Nanobody recognition of a DtxR family repressor from Natronococcus

A positively charged arginine sat among valines and leucines on a helix of the target, with acidic side chains nearby, so this site offered a binder both greasy and charged surface. The target was a DtxR family iron (metal) dependent repressor from Natronococcus, possibly one domain of the full protein; such proteins regulate genes in response to metal. The binder was a nanobody. Every structure and every statement about binding here came from computation, not from experiment.

Target sequence: MTTVAMEDYLKAIYHGQQETDGRVQTSAVAAHLGVSLPSVSAMFRRLEHRGLVEHQKYRGVTLTAEGQQIAVETVRHCLLLEAYLTKFLDHPDQAAHKEADQLEHHISEKFAEQIRDALDDQ
Starting nanobody sequence: QVQLVESGGGLVQAGGSLRLSCTASGRTSGILLMAWFRQAPGKEREFLATVRVQIGRTYYMDSVKGRFTISRDKGKNTVYLQMDSLKPEDTAVYYCTADVDEPGLTRYWGQGTQVTVSS

Predicted structure:
Amino acid sequence: MTTVAMEDYLKAIYHGQQETDGRVQTSAVAAHLGVSLPSVSAMFRRLEHRGLVEHQKYRGVTLTAEGQQIAVETVRHCLLLEAYLTKFLDHPDQAAHKEADQLEHHISEKFAEQIRDALDDQ
Amino acid sequence: QVQLVESGGGLVQAGGSLRLSCTASGRTSGILLMAWFRQAPGKEREFLATVRVQIGRTYYMDSVKGRFTISRDKGKNTVYLQMDSLKPEDTAVYYCTADVDEPGLTRYWGQGTQVTVSS
């Protein structure tokens, strides 16, 4: 069972992997999420126990295949929501991003498809 | 099922400018992100900048912020990378990517275009 907090961490790790050699350190995630280093370390252990990340030799984690699957779906939902809020509901960019970050954990795949269909009709 | 074609690479003197283009074709309606990467000889591939193509929001790595500008052609599947104040260390193959609204957020890559900055 994957919590909202776990999905936020997996998304942060996914983005960090794009910007590095694939390893993501506790300090990078702490900075990104605005949380303490001990909180990140504790969550990394929980994620590893669930098979969603693996620790690497030189202090860092990488996503497992399962962890990446969860992360990219969360990212995909966020991008779809952000586009919808901006283009159809006139949210300013910062507000759309913030709202999308809240909603991304809670939408169904059917709803995501409906958003995609609406964006395609333009 | 998206194809990407980069163009605009070439040889330029340090301090000069170059504008790269990347055009997507195929099933382009689902593209959510387009981005630029580069790879210098003997180095790992480096992410540079991205644009959220539906809304135009951009993000840049600090290494290129202020010198490089990513932009998109409104309503089209073309993105640009304007590179100003070029330095010899910018010499690399530049790659365009597109992330598509598919399970796994599939990333498609272009073939790359060579940029060479002479001193």

Residues were numbered sequentially along each chain, not by an antibody scheme. The arginine was R76 of the target. In the starting model, D101 of the binder's CDR3 formed salt bridges with target R76 and R116, while L105 lay against V72, V75 and R76. In CDR1, L32 covered L79 and L80, and L33 also touched L79. In CDR2, R52 paired with E82, Q54 hydrogen-bonded to K87, and I55 rested on E82, A83 and T86. Binder Y59 and R107 reached target E19 and Q18 at the edge. This design was the first running best.

The first candidate combined the mutations R27->Y/L105->I and was predicted to diminish binding greatly. R27, in CDR1, had made no steady contact with the target, whereas L105 sat against V72, V75 and R76. The model gave no reliable placement for the mutant, so its new contacts could not be read. Isoleucine is as greasy as leucine but differently shaped, which may have mattered; the pairing with R27->Y left the cause open. The starting design remained the running best.

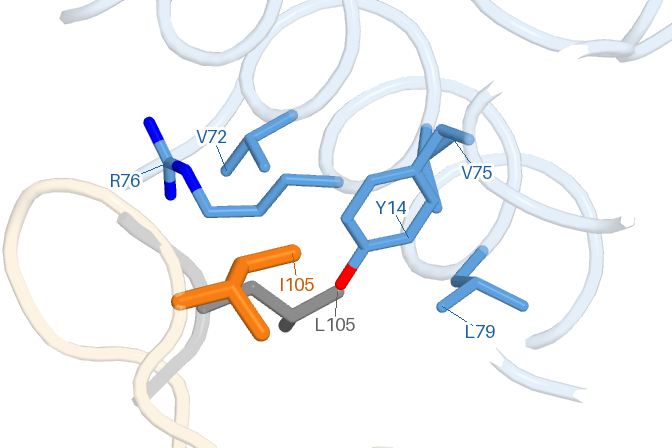
Binder mutation L105->I, with the old side chain in gray, the new one in orange and target residues Y14, V72, V75, R76 and L79 in blue. These views use one predicted model apiece and draw its polar contacts as dashes; a bond that most other predictions lack is treated as absent in the text.

With R52->Y/D101->Q, the next candidate came out far behind in the prediction. R52 in CDR2 had paired with target E82 and touched L79; D101 in CDR3 had bridged R76 and R116. Both mutations replaced a charged side chain with an uncharged one, but without a dependable pose the contacts could not show which change mattered, or why. Neither was kept.

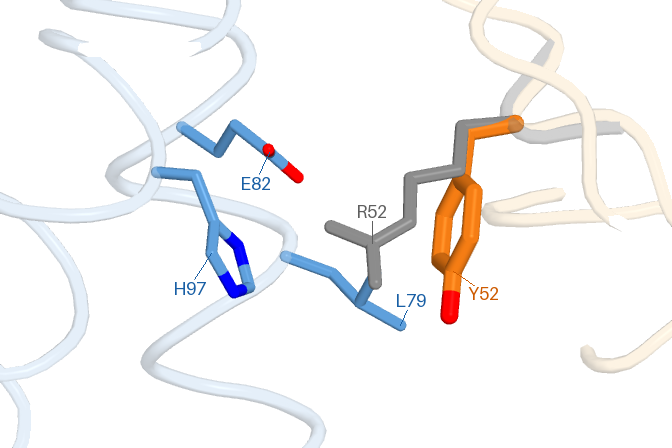
Binder mutation R52->Y, laid onto the pose of the earlier design, near target residues L79, E82 and H97.

The mutations I55->F/G104->L were together expected to reduce affinity by a large margin. I55 in CDR2 had rested on target E82, A83 and T86, and G104 in CDR3 had used its backbone to hydrogen-bond to E73. The mutant again had no trustworthy placement. Both mutations added bulk, which may have fitted poorly, though the two effects could not be separated. The running best was unchanged.

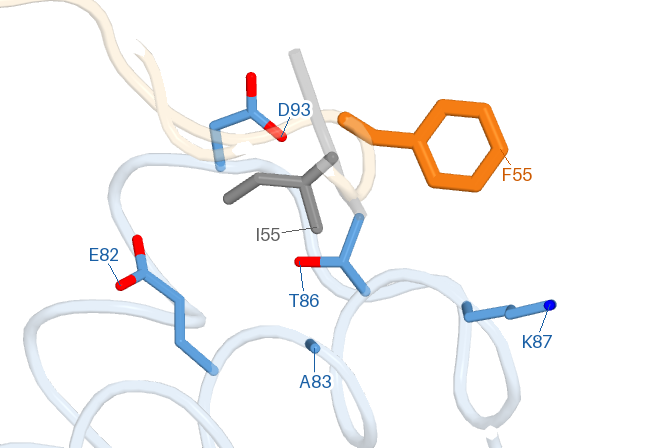
Binder mutation I55->F near target residues E82, A83, T86, K87 and D93.

L33->E/Q54->Y came out ahead in the prediction, and this candidate became the running best. In CDR1, L33 had lain on target L79, while E33 only grazed it. In CDR2, Q54 had touched A83 and hydrogen-bonded to K87; Y54 gave up that hydrogen bond and covered A83 and L119. Binder F37 also gained contact with Q18, while I55 lost A83. The aromatic ring of tyrosine probably suited the nonpolar surface of A83 and L119, but the pair did not reveal how much each mutation contributed.

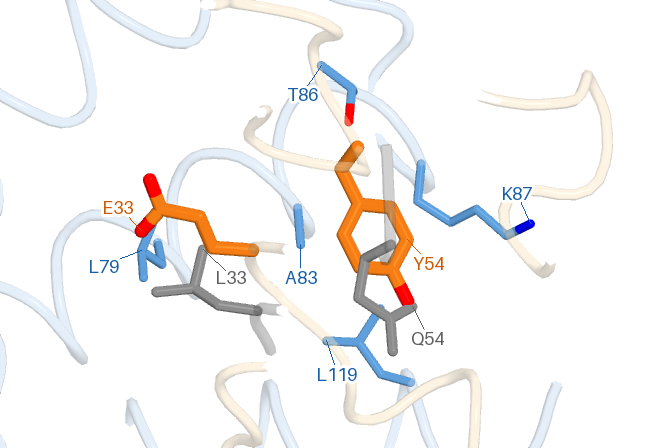
Binder mutations Q54->Y and L33->E near target residues L79, A83, T86, K87 and L119.

On that design, L32->Y alone was predicted to diminish binding severely. L32 in CDR1 had lain against target L79 and L80, and the mutant had no reliable pose. Tyrosine is larger than leucine and carries a polar hydroxyl, so it may have been a poor replacement on this leucine-rich patch. L32 stayed.

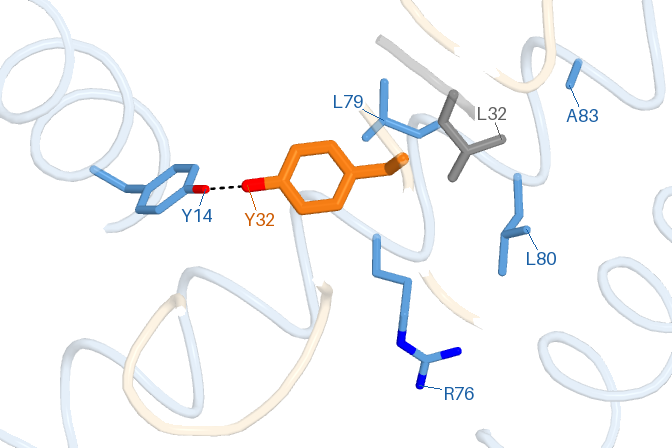
Binder mutation L32->Y near target residues Y14, R76, L79, L80 and A83.

E102->D left the prediction about level with the running best. E102 in CDR3 had only brushed target R76, and the shorter D102 reached nothing steadily. Both side chains are acidic, and so little contact was at stake that a negligible change was unsurprising. E102 was retained.

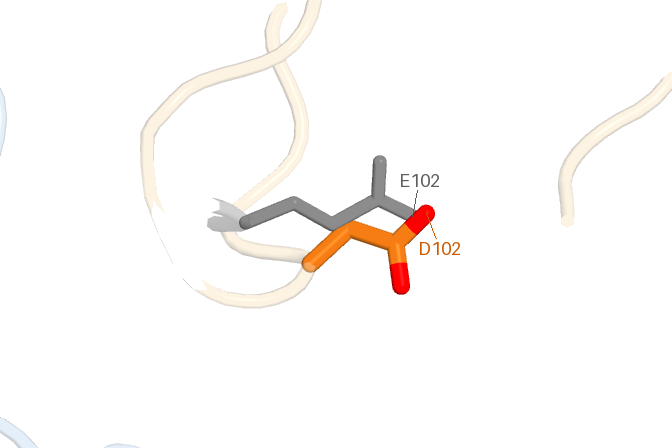
Binder mutation E102->D, with no target residue close enough to be drawn.

D101->G, a single mutation, was predicted to boost binding, and it was carried forward. D101 had held salt bridges with target R76 and R116 and touched L80. G101 has no side chain to replace these, and kept only a backbone hydrogen bond to R76. Elsewhere, binder Y54 gained K87 and P103 gained R76, while I55 lost T86. The contacts did not fully explain the result: two salt bridges disappeared, yet the prediction improved.

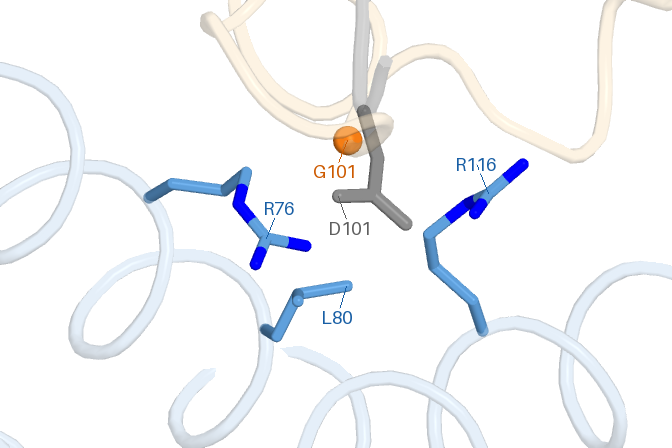
Binder mutation D101->G near target residues R76, L80 and R116.

The pair R57->K/P103->T came out far behind the running best in the prediction. R57 in CDR2 had hydrogen-bonded to target H97 and lain against it; K57 came only marginally near. P103 in CDR3 had touched R76, but T103 held no steady contact, and the backbone hydrogen bond from G101 to R76 also vanished. Lysine kept the positive charge of arginine, so charge alone was apparently not enough to preserve the H97 contact. The two mutations could not be ranked against each other, and neither was kept.

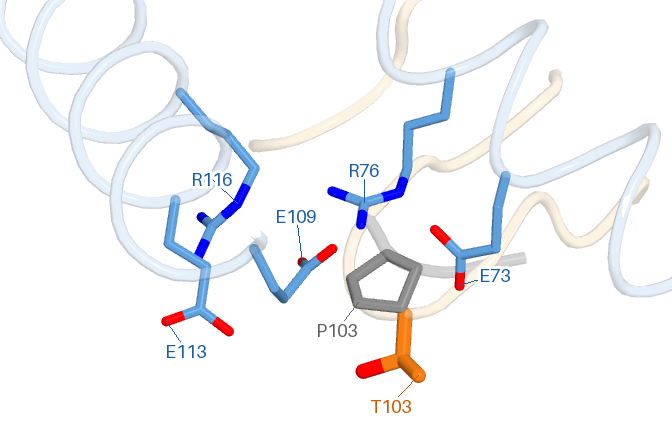
Binder mutation P103->T near target residues E73, R76, E109, E113 and R116.

E102->W was expected to reduce affinity. Where E102 had merely skimmed target R76 and R116, W102 covered L80, R116, L119 and D120. Its neighbours paid for this: P103 lost R76, G104 lost its backbone hydrogen bond to E73, and L105 lost V75. The bulk of tryptophan probably gained contacts of its own at the expense of the rest of CDR3. E102 stayed in place.

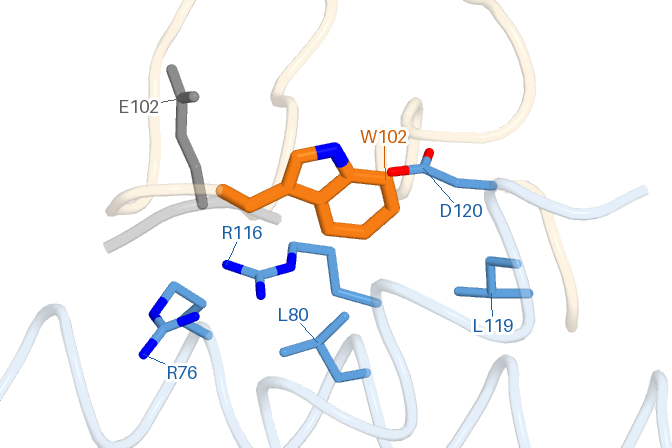
Binder mutation E102->W near target residues R76, L80, R116, L119 and D120.

G30->H produced no meaningful shift in predicted binding. G30 in CDR1 had scarcely met target D120, whereas the side chain of H30 hydrogen-bonded both to D120 and to the backbone of R116. The contacts did not explain why these additions brought no predicted benefit. G30 was retained.

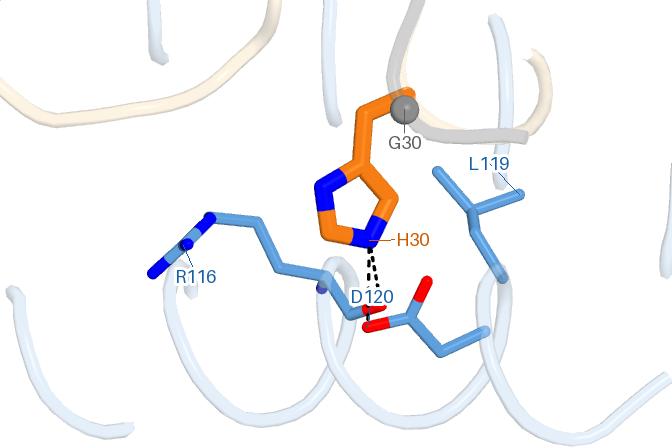
Binder mutation G30->H near target residues R116, L119 and D120.

E33->L/G101->D, which restored the starting residues at both positions, was predicted to bind about as well as the running best. L33 again lay on target L79, and D101 again bridged R76 and R116 and touched L80. Y54 gained a hydrogen bond to D120 but lost K87; I55 regained A83 and T86 but lost D93; R27 lost a salt bridge with D120. This candidate differed from the starting design only by Y54, so its standing suggested that Q54->Y could account for much of the earlier predicted gain. The restored residues were not adopted.

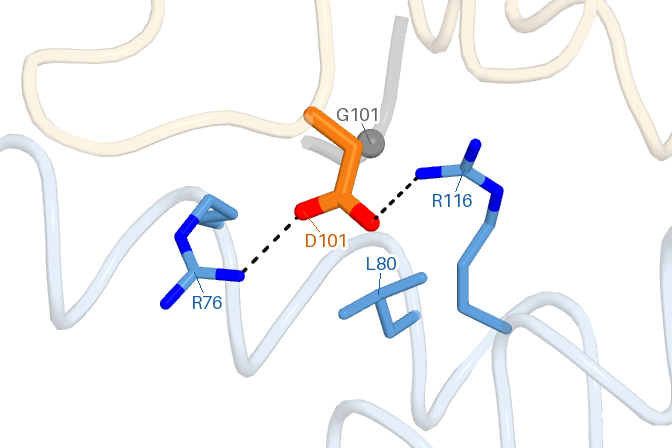
Binder mutation G101->D near target residues R76, L80 and R116.

R52->N/I55->S came out ahead in the prediction, and both mutations entered the running best. R52 had paired with target E82 and touched L79; N52 kept to E82 through a hydrogen bond. I55 had lain on E82, D93 and H97, while S55 hydrogen-bonded to E82 and stayed against D93. R57 now formed a salt bridge with E82, and E33 touched L79. Small polar side chains probably suited the acidic E82, with R57 supplying the positive charge, though the pair did not separate N52 from S55.

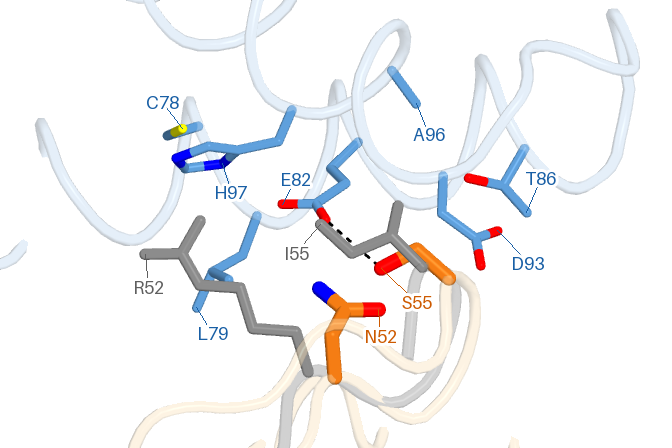
Binder mutations I55->S and R52->N near target residues C78, L79, E82, T86, D93, A96 and H97.

L32->W/L105->T was predicted to diminish binding by a wide margin. L32 had covered target L79 and L80, and L105 had lain on V75, R76 and L79; no dependable pose was found for the mutant. Tryptophan is much bulkier than leucine, and threonine is more polar, so either may have disturbed the greasy contact. Both leucines were kept.

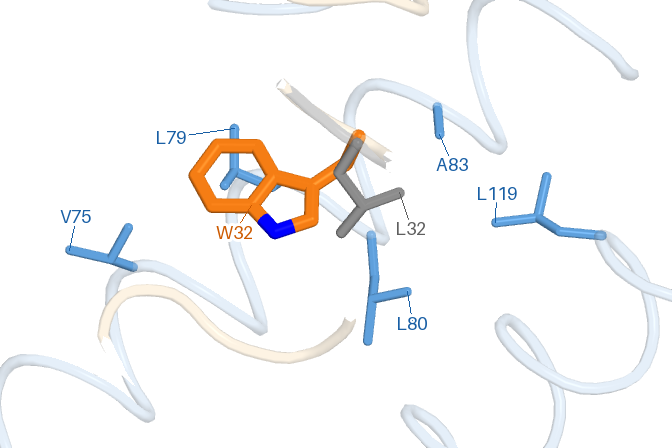
Binder mutation L32->W, laid onto the pose of the earlier design, near target residues V75, L79, L80, A83 and L119.

S55->Y/R107->K came out behind in the prediction. Y55 kept target E82 and D93 and added a hydrogen bond and contact with H97. K107, however, lost the hydrogen bond that R107 had made to Q18, and F37 lost Q18 as well. The extra reach of tyrosine evidently did not offset the other changes, but the pair left the cause uncertain. S55 and R107 remained.

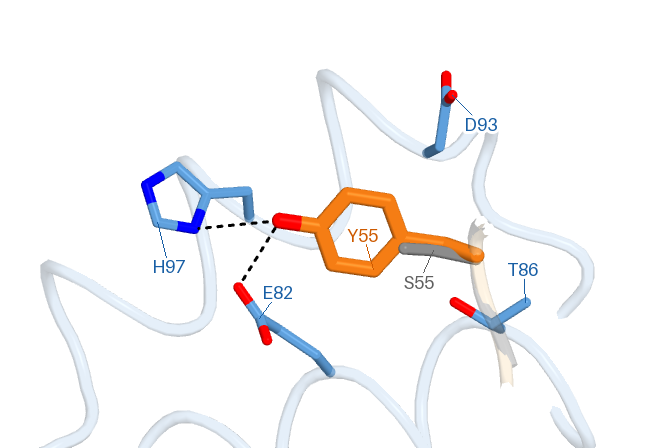
Binder mutation S55->Y near target residues E82, T86, D93 and H97.

N52->R/P103->K was expected to reduce affinity greatly. R52 recovered its salt bridge with target E82 and its contact with L79, and added a hydrogen bond to H97. Meanwhile, K103 lost R76, E33 lost L79, S55 lost its hydrogen bond to E82, and R57 lost its hydrogen bond to H97; L105 gained V72. Lysine also placed a second positive charge near R76, a plausible penalty, although the effects of the two mutations remained entangled. N52 and P103 were retained.

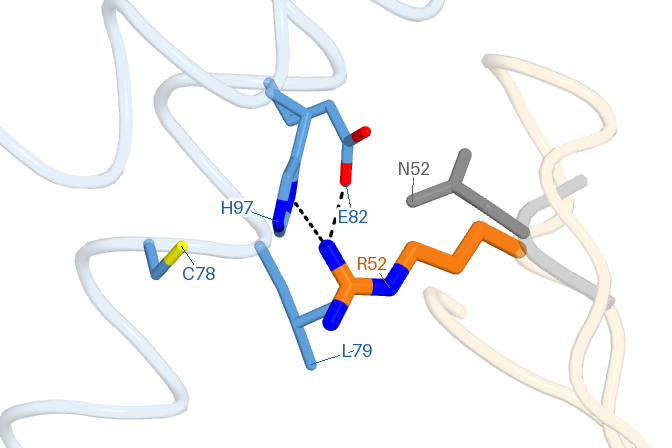
Binder mutation N52->R near target residues C78, L79, E82 and H97.

L105->S, made alone, was predicted to diminish binding severely. L105 had lain on target V75, R76 and L79, whereas S105 touched only V72. Contacts from F37 and R107 to Q18, and from Y59 to E19, were also lost. Serine is small and polar, so it probably could not fill the greasy space that leucine had occupied. L105 stayed.

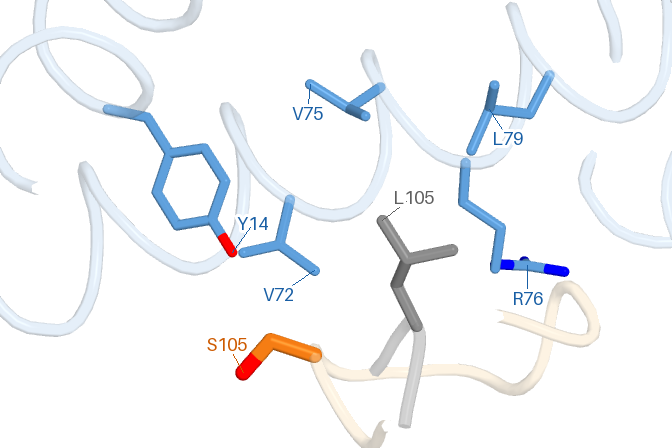
Binder mutation L105->S near target residues Y14, V72, V75, R76 and L79.

The overall best was therefore the candidate that introduced N52 and S55, predicted to bind far better than the starting design. It carried L33->E, R52->N, Q54->Y, I55->S and D101->G.

Final nanobody sequence: QVQLVESGGGLVQAGGSLRLSCTASGRTSGILEMAWFRQAPGKEREFLATVNVYSGRTYYMDSVKGRFTISRDKGKNTVYLQMDSLKPEDTAVYYCTADVGEPGLTRYWGQGTQVTVSS

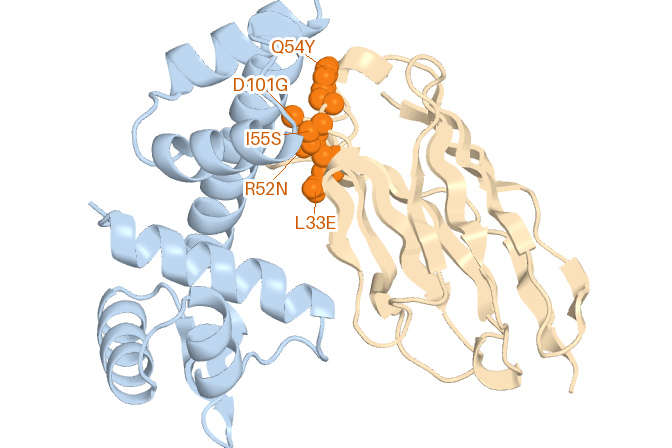
The whole final complex, with the target in pale blue, the binder in pale orange and the side chains that differ from the start as orange spheres.

Taken together, the predictions favored a compact greasy core with polar contacts around it. Binder L32 and L105 carried that core against target V75, R76, L79 and L80. Leucine was favored at both: L32->Y and L105->S each brought a large predicted loss alone, and the other replacements there did so in pairs. At position 54, an aromatic tyrosine suited A83, T86, K87 and L119. Around E82, the predictions favored small polar side chains at 52 and 55 together with arginine at 57, though every mutation at these three positions was tried in a pair. Position 33 was more tolerant, since glutamate and leucine both appeared in designs of similar standing.

In CDR3, the predictions favored glycine at 101, even at the cost of salt bridges to R76 and R116. They also favored keeping P103 beside R76 and G104 beside E73, with less certainty because their replacements came in pairs. Position 102 accepted either acidic residue, but a bulky tryptophan was best avoided. R107 was worth keeping for Q18, again with some doubt. More broadly, added contacts were not a reliable guide: H30 brought no predicted gain, and W102 came with a loss. A new side chain was best judged by whether its neighbours kept their own hold on the target.